Mutations in a minibinder against a phage head-tail connector protein

The target is a phage gp6-like head-tail connector protein from Clostridium, and the sequence shown may be one domain of it. The binder is a 90-residue minibinder.

Target sequence: MIVTLEEIKQYLRIESDCIEEDSFLELVEKSAEQYIKNTTGKLFDDRNDLAKLACLIFICDRYENRGSADLTIKAQNALSYILTQLSYCYVGDKNES

Starting binder sequence, the first parent: SNLEKKEAIVAQLSALVLELVLALEFMPGGKKEFGDAIKKRKKTINQDFDSPEEKAKAFEKVLNEIKDKVPDVLKGHVNLLFDLVDMIVN

Co-folded model of the target and the binder:
């Protein structure tokens, strides 16, 4: 898990006691982790601040554009920049592949 | 040299500030709330500075304008950026 439900709500400006979309936000967070893994070839967790930024951008894009199967161009551009940096990041205790 | 090391750290600072600004701009209402800081960052990256210390101080001004408004989830990134500024200036 890269970001918690509470962190997602902080970013999206959803009140913490508004729980109606919790299941959707949890699903999109898992999708963000999968997208980041597929793009960078690496697994990240809540200790990587850059991975948190990428995850939040992905979640916001999916949250605001639920009818679209693809990331918006704006999201792709922002994520491309951040994910390039993540592709060269150190990944935890994994003996540096 | 010491100057070359500081110039490399300033380049890293500039890249990481952009990443923070992208996340702030992307959040709901972010362009409006952080618009002045986003413009100041763009001015800073395009401006000529006498030294890496002066460029780092200009980025520090951008960070100071946003630090109290940034959501808690992004404050870890902000703290990292201030640490990089300190490495250049001190």
């Amino acid at each position: 898990m890269i970001v918690t439900l509470e962190e997602i709500k902080q970013y999206l400006r959803i009140e913490s006691d508004c729980i109606e979309e919790d299941s959707f936000l949890e699903l999109v967070e898992k999708s963000a982790e999968q997208y980041i893994k597929n793009t960078t070839g690496k697994l990240f967790d809540d200790r990587n601040d850059l991975a948190k930024l990428a995850c939040l951008i992905f979640i916001c894009d999916r949250y605001e554009n639920r009818g679209s199967a693809d990331l918006t161009i704006k999201a792709q551009n922002a994520l491309s920049y951040i994910l390039t940096q993540l592709s060269y990041c150190y990944v935890g205790d994994k003996n540096e592949s | 040299s010491n100057l070359e090391k500081k110039e490399a750290i300033v380049a890293q600072l500039s890249a990481l500030v952009l990443e923070l600004v992208l996340a702030l701009e992307f959040m709901p209402g972010g362009k409006k709330e952080f618009g002045d800081a986003i413009k100041k960052r763009k001015k800073t990256i395009n401006q000529d500075f006498d030294s890496p210390e002066e460029k780092a101080k200009a980025f520090e001004k951008v960070l100071n304008e946003i630090k109290d408004k940034v959501p808690d989830v992004l404050k870890g990134h902000v703290n990292l950026l201030f640490d990089l500024v300190d490495m250049i200036v001190n």

All structures and binding effects described here were computed from models, and none has been tested by experiment.

The first variant carried L22F, in helix 1 of the binder, and is predicted to bind about as well as the parent sequence, which was kept. L22 packed against A78 and Y81 of the target, and F22 packed against the same two residues. Both side chains are large and nonpolar, which probably explains why the exchange mattered so little.

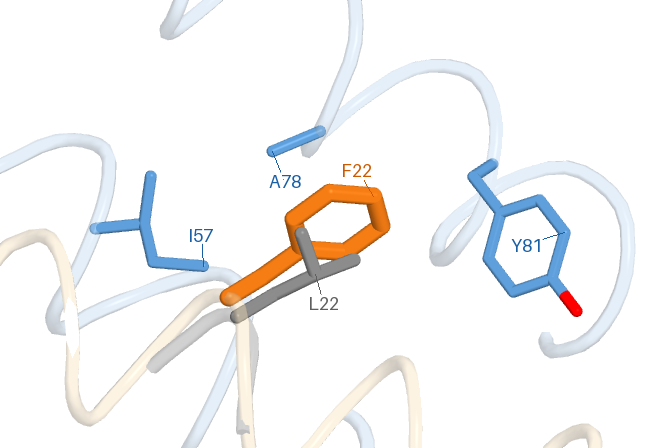
L22F, with the old side chain in gray, the new one in orange and target residues I57, A78 and Y81 in blue. Throughout, dashed lines are the polar contacts of just the one model drawn; only those that persist from model to model count as bonds in the text.

E25T, also in helix 1, came next. Predicted binding was again essentially unchanged, and the parent sequence stayed as it was. Residue 25 sits at the rim of the interface, where glutamate made only marginal contact with K74 of the target, and threonine did no more. The glutamate's negative charge near that lysine apparently contributed little.

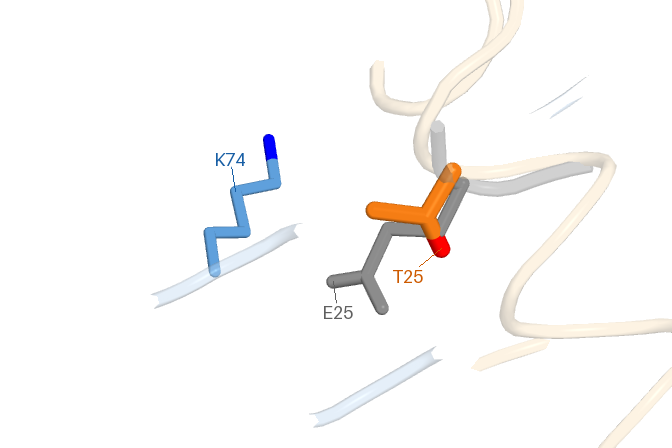
E25T, beside target residue K74.

In helix 4, the mutation G76L is predicted to improve binding, and this variant became the new parent sequence. The contacts do not explain the gain. Both glycine and leucine only grazed D49 of the target. Nearby, V73 of the binder picked up a contact with the target's Q10, while L22 lost its contact with A78.

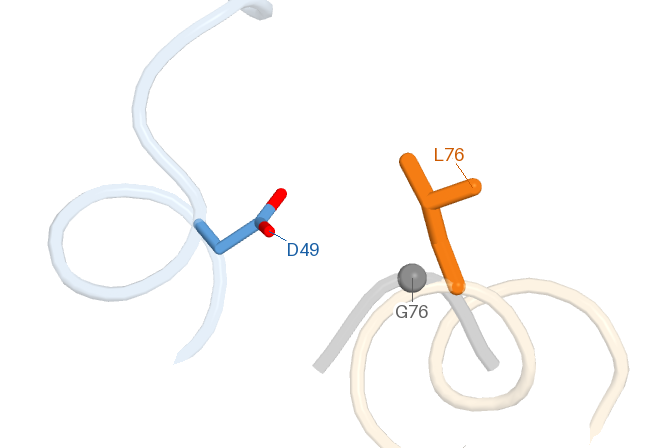
G76L, beside target residue D49.

The next variant returned to helix 1 with E19S, which is predicted to improve binding and was carried forward. E19 had packed against L50, Y81 and I82 of the target, whereas S19 touched only I82. Fewer direct contacts thus accompanied a better prediction. One plausible reason is that serine removes a negative charge from a largely nonpolar patch. Around it, the backbone of binder residue A15 gained a hydrogen bond to Y81, and L22 regained A78.

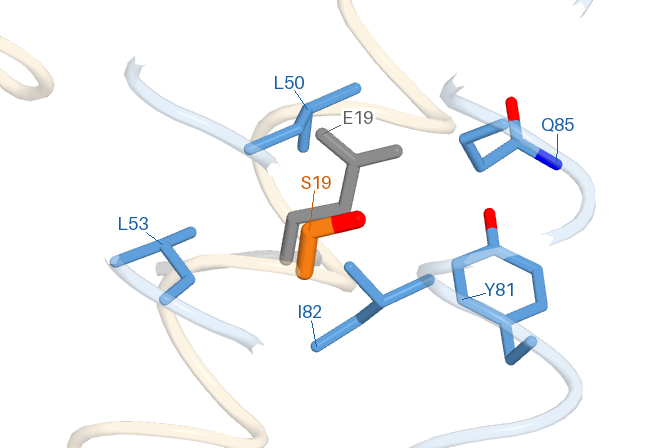
E19S, with target residues L50, L53, Y81, I82 and Q85.

A23M left predicted binding about level with the parent sequence, so alanine was retained. A23 lies in helix 1, where its backbone hydrogen-bonds to Y11 of the target and its small side chain packed against L53 and I57. Methionine kept that hydrogen bond and also reached Y11 and L56. Meanwhile, the binder's S19 lost I82 and L22 lost A78, which may have offset the added packing.

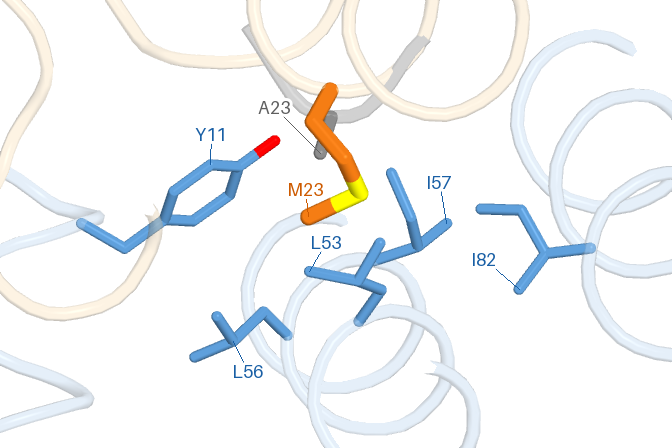
A23M, with target residues Y11, L53, L56, I57 and I82.

The mutation P71E, in the loop before helix 4, is predicted to impair binding severely, and it was not kept. P71 had packed against Q10 of the target, but E71 had no lasting contact with the target at all. The disturbance spread to V73 of the binder, which lost its packing on E7 and its backbone hydrogen bond to Q10. A charged, flexible side chain seems a poor replacement for compact proline here.

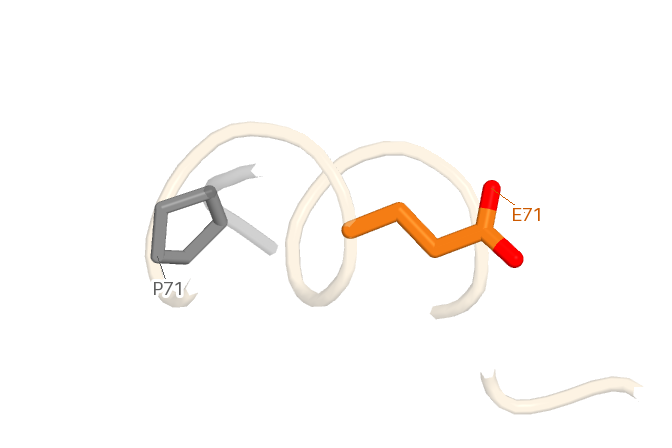
P71E, with the old binder laid onto the new pose; no target residue is close enough to be drawn.

Two mutations were then made together, L20E in helix 1 and H77F in helix 4. The pair is predicted to improve binding, and both entered the parent sequence. Residue 20 made only slight contact with the target's L53, before and after. At position 77, histidine had packed on L53 alone, while phenylalanine packed on D49, L50 and L53. The larger nonpolar ring suits the two leucines, but the variant does not show how much of the gain belongs to either mutation.

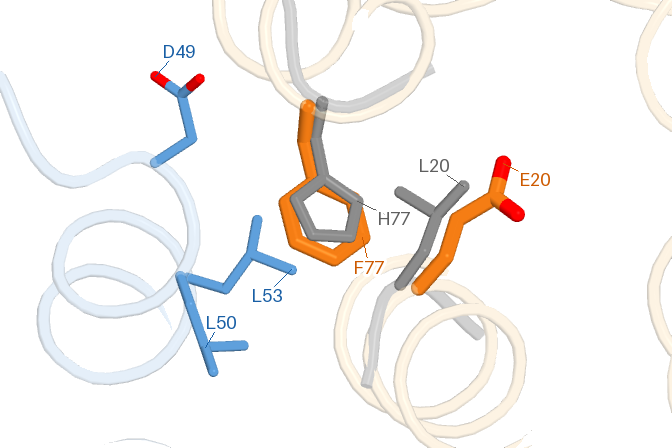
H77F and L20E, with target residues D49, L50 and L53.

F77Y revisited the same helix 4 position on its own. It made no appreciable difference to predicted binding, and phenylalanine stayed in the parent sequence. Tyrosine packed on D49, L50 and L53 just as phenylalanine had. The shared aromatic ring appears to matter more than the added hydroxyl group.

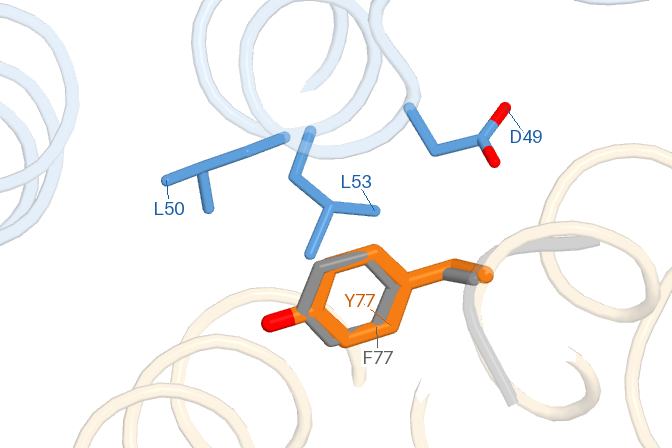
F77Y, with target residues D49, L50 and L53.

K31I changed a residue in helix 2 and is predicted to impair binding severely, so lysine was kept. K31 sits close to K74 of the target, and two positive charges should repel each other. Removing one might therefore have looked favorable. Instead, the model could not place the variant reliably on the target. The parent's contacts do not explain this, and without a dependable pose the cause remains open.

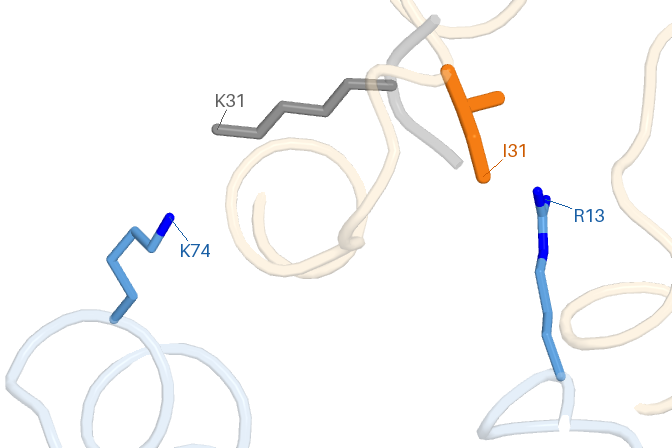
K31I, with target residues R13 and K74.

At position 23 in helix 1, A23I is predicted to impair binding, and alanine again stayed. The backbone hydrogen bond to the target's Y11 survived, and isoleucine packed on Y11, L53 and I57, where alanine had touched only L53. The binder's S19 lost its contact with I82. As with methionine, more packing at this position brought no predicted benefit, though the contacts do not show why isoleucine fared worse.

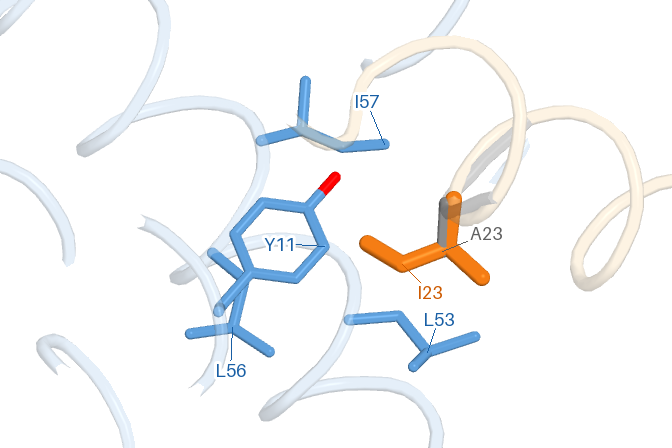
A23I, with target residues Y11, L53, L56 and I57.

Three helix 1 mutations followed in a single variant: L18A, S19A and L22P. Together they are predicted to impair binding severely, and none was retained. In the parent sequence, L18 packed on Y81 of the target, S19 packed on I82 and hydrogen-bonded to Q85, and L22 packed on A78, Y81 and I82. The variant had no trustworthy pose, so its new contacts cannot be read. Proline tends to break helices, which makes L22P a likely contributor, but the three effects were not separated.

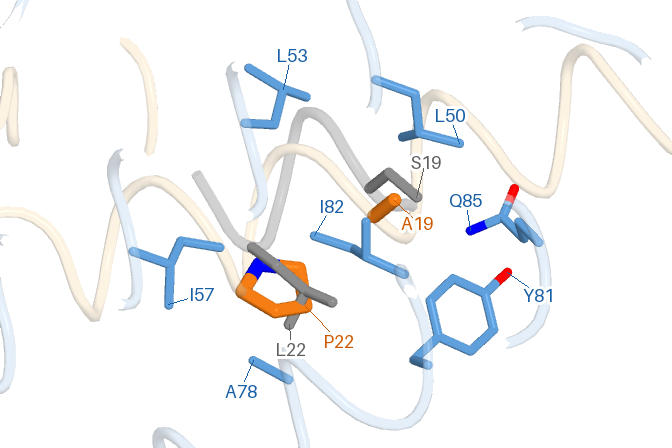
S19A and L22P, with the variant laid onto the earlier design's pose and target residues L50, L53, I57, A78, Y81, I82 and Q85.

Another triple variant combined L18Q in helix 1 with L76G and F77Y in helix 4. It is predicted to improve binding, and it became the new parent sequence. Q18 still packed on the target's Y81, G76 still only grazed D49, and Y77 kept D49, L50 and L53. V73 of the binder gained a contact with Q10. F77Y had made little difference alone, but that does not assign the gain to either of the other mutations, and the nearly unchanged contacts do not settle it.

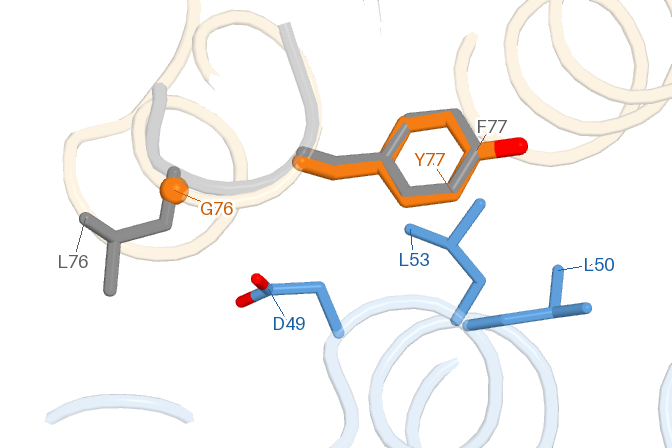
F77Y and L76G, with target residues D49, L50 and L53.

F26Q, near the end of helix 1, is predicted to impair binding severely, and phenylalanine remained. F26 packed on I57, C60, D61, K74 and A75 of the target. Q26 kept only I57 and C60 and added a hydrogen bond to Y11. That bond evidently did not compensate in the model, probably because a smaller, polar side chain cannot replace a large aromatic ring in this mostly buried contact.

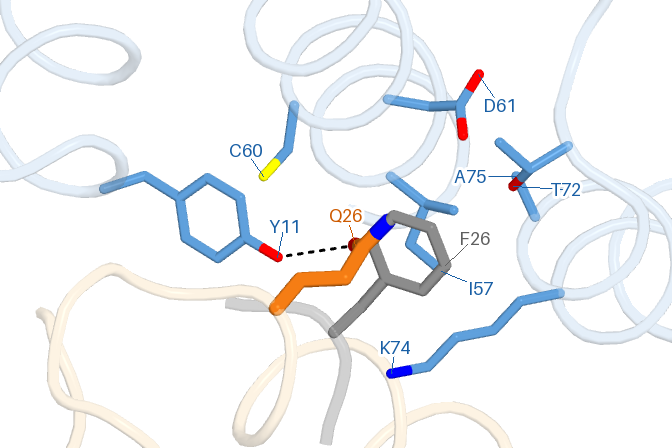
F26Q, with target residues Y11, I57, C60, D61, T72, K74 and A75.

Y77F put phenylalanine back in helix 4, and predicted binding was much the same, so the parent sequence kept tyrosine. Both rings packed on the target's D49, L50 and L53. V73 of the binder lost its contact with Q10, without a clear predicted cost. This agrees with the earlier exchange in the opposite direction.

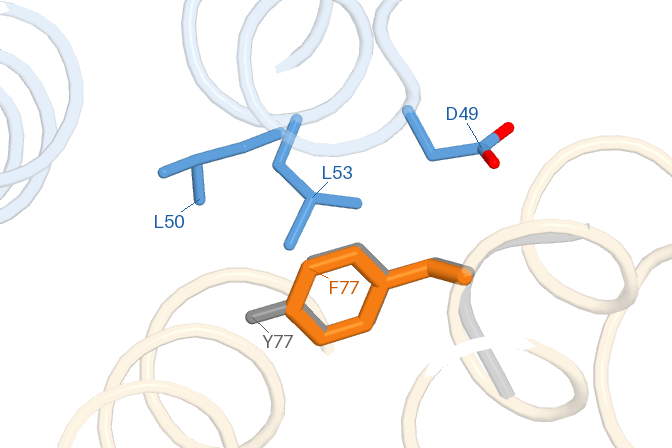
Y77F, with target residues D49, L50 and L53.

The next variant joined S19V and E20R in helix 1 with L84R in helix 4. The combination is predicted to impair binding severely, and all three mutations were dropped. V19 packed on L50, L53, Y81 and I82 of the target, but the hydrogen bond from S19 to Q85 was gone. R20 touched L50 and L53 only lightly, and R84 barely met S97. The extra packing by valine did not rescue the variant, and which mutation did the damage is unknown.

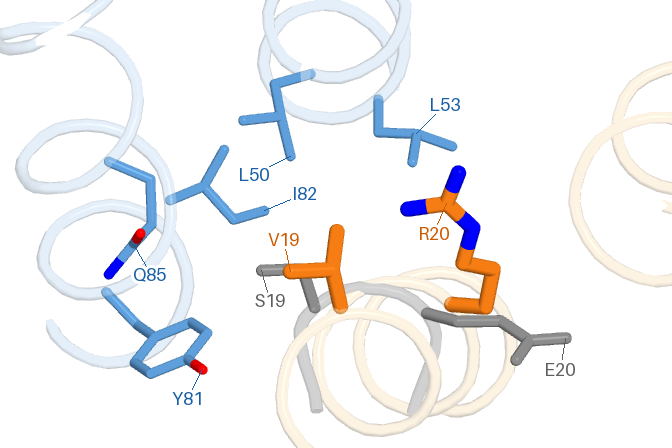
S19V and E20R, with target residues L50, L53, Y81, I82 and Q85.

G76S and Y77F, neighbors in helix 4, were tested together. Predicted binding was about equal to that of the parent sequence, which was left unchanged. S76 formed a hydrogen bond to D49 of the target, where glycine had made only slight contact, and F77 kept the packing of Y77. The new hydrogen bond brought no visible advantage, perhaps because it lies at the interface's edge.

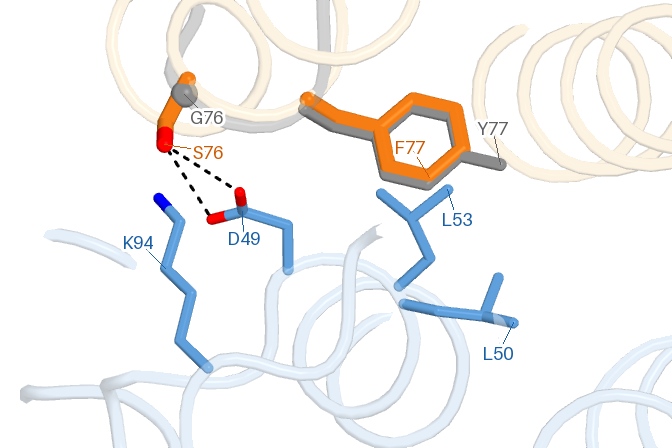
Y77F and G76S, with target residues D49, L50, L53 and K94.

The best design overall is therefore the variant that introduced L18Q, L76G and F77Y. It differs from the starting sequence by L18Q, E19S, L20E and H77Y, with glycine restored at position 76, and it is predicted to bind far better than the start.

Final binder sequence: SNLEKKEAIVAQLSALVQSEVLALEFMPGGKKEFGDAIKKRKKTINQDFDSPEEKAKAFEKVLNEIKDKVPDVLKGYVNLLFDLVDMIVN

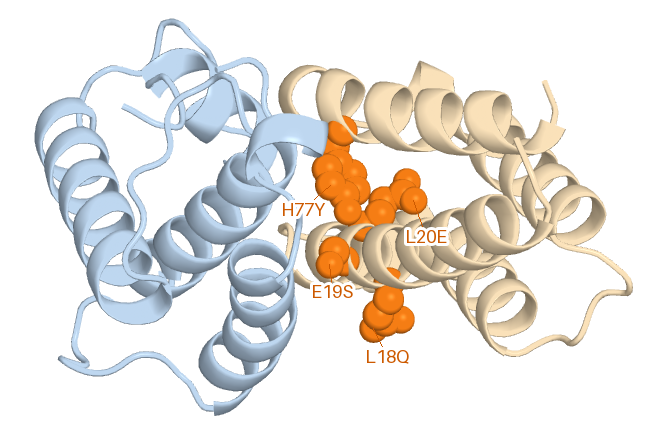
The whole final complex, with the target in pale blue, the binder in pale orange and the side chains that differ from the start as orange spheres.

The predictions favor a binder that covers this target's nonpolar surface with well-placed helices. Position 26 is the clearest anchor: it needs a large aromatic side chain against I57, C60 and A75, and glutamine was a poor substitute. Position 77 favors an aromatic ring over L50 and L53, with phenylalanine and tyrosine about equal. Position 22 accepts leucine or phenylalanine against A78 and Y81, while proline is best avoided, although it was tested only alongside other mutations.

Position 23 is best kept small, since methionine brought no gain and isoleucine a loss. At position 19, serine is favored over glutamate, and alanine and valine appeared only in combinations that fared badly. Proline at 71 and lysine at 31 should stay, the latter for reasons the contacts do not reveal. Glutamine at 18 and glutamate at 20 each arrived in a favorable combination, so their own value is unproven. Position 76 gives no steady rule, because both adding and removing leucine accompanied gains. Across the interface, more contacts did not reliably mean better predicted binding.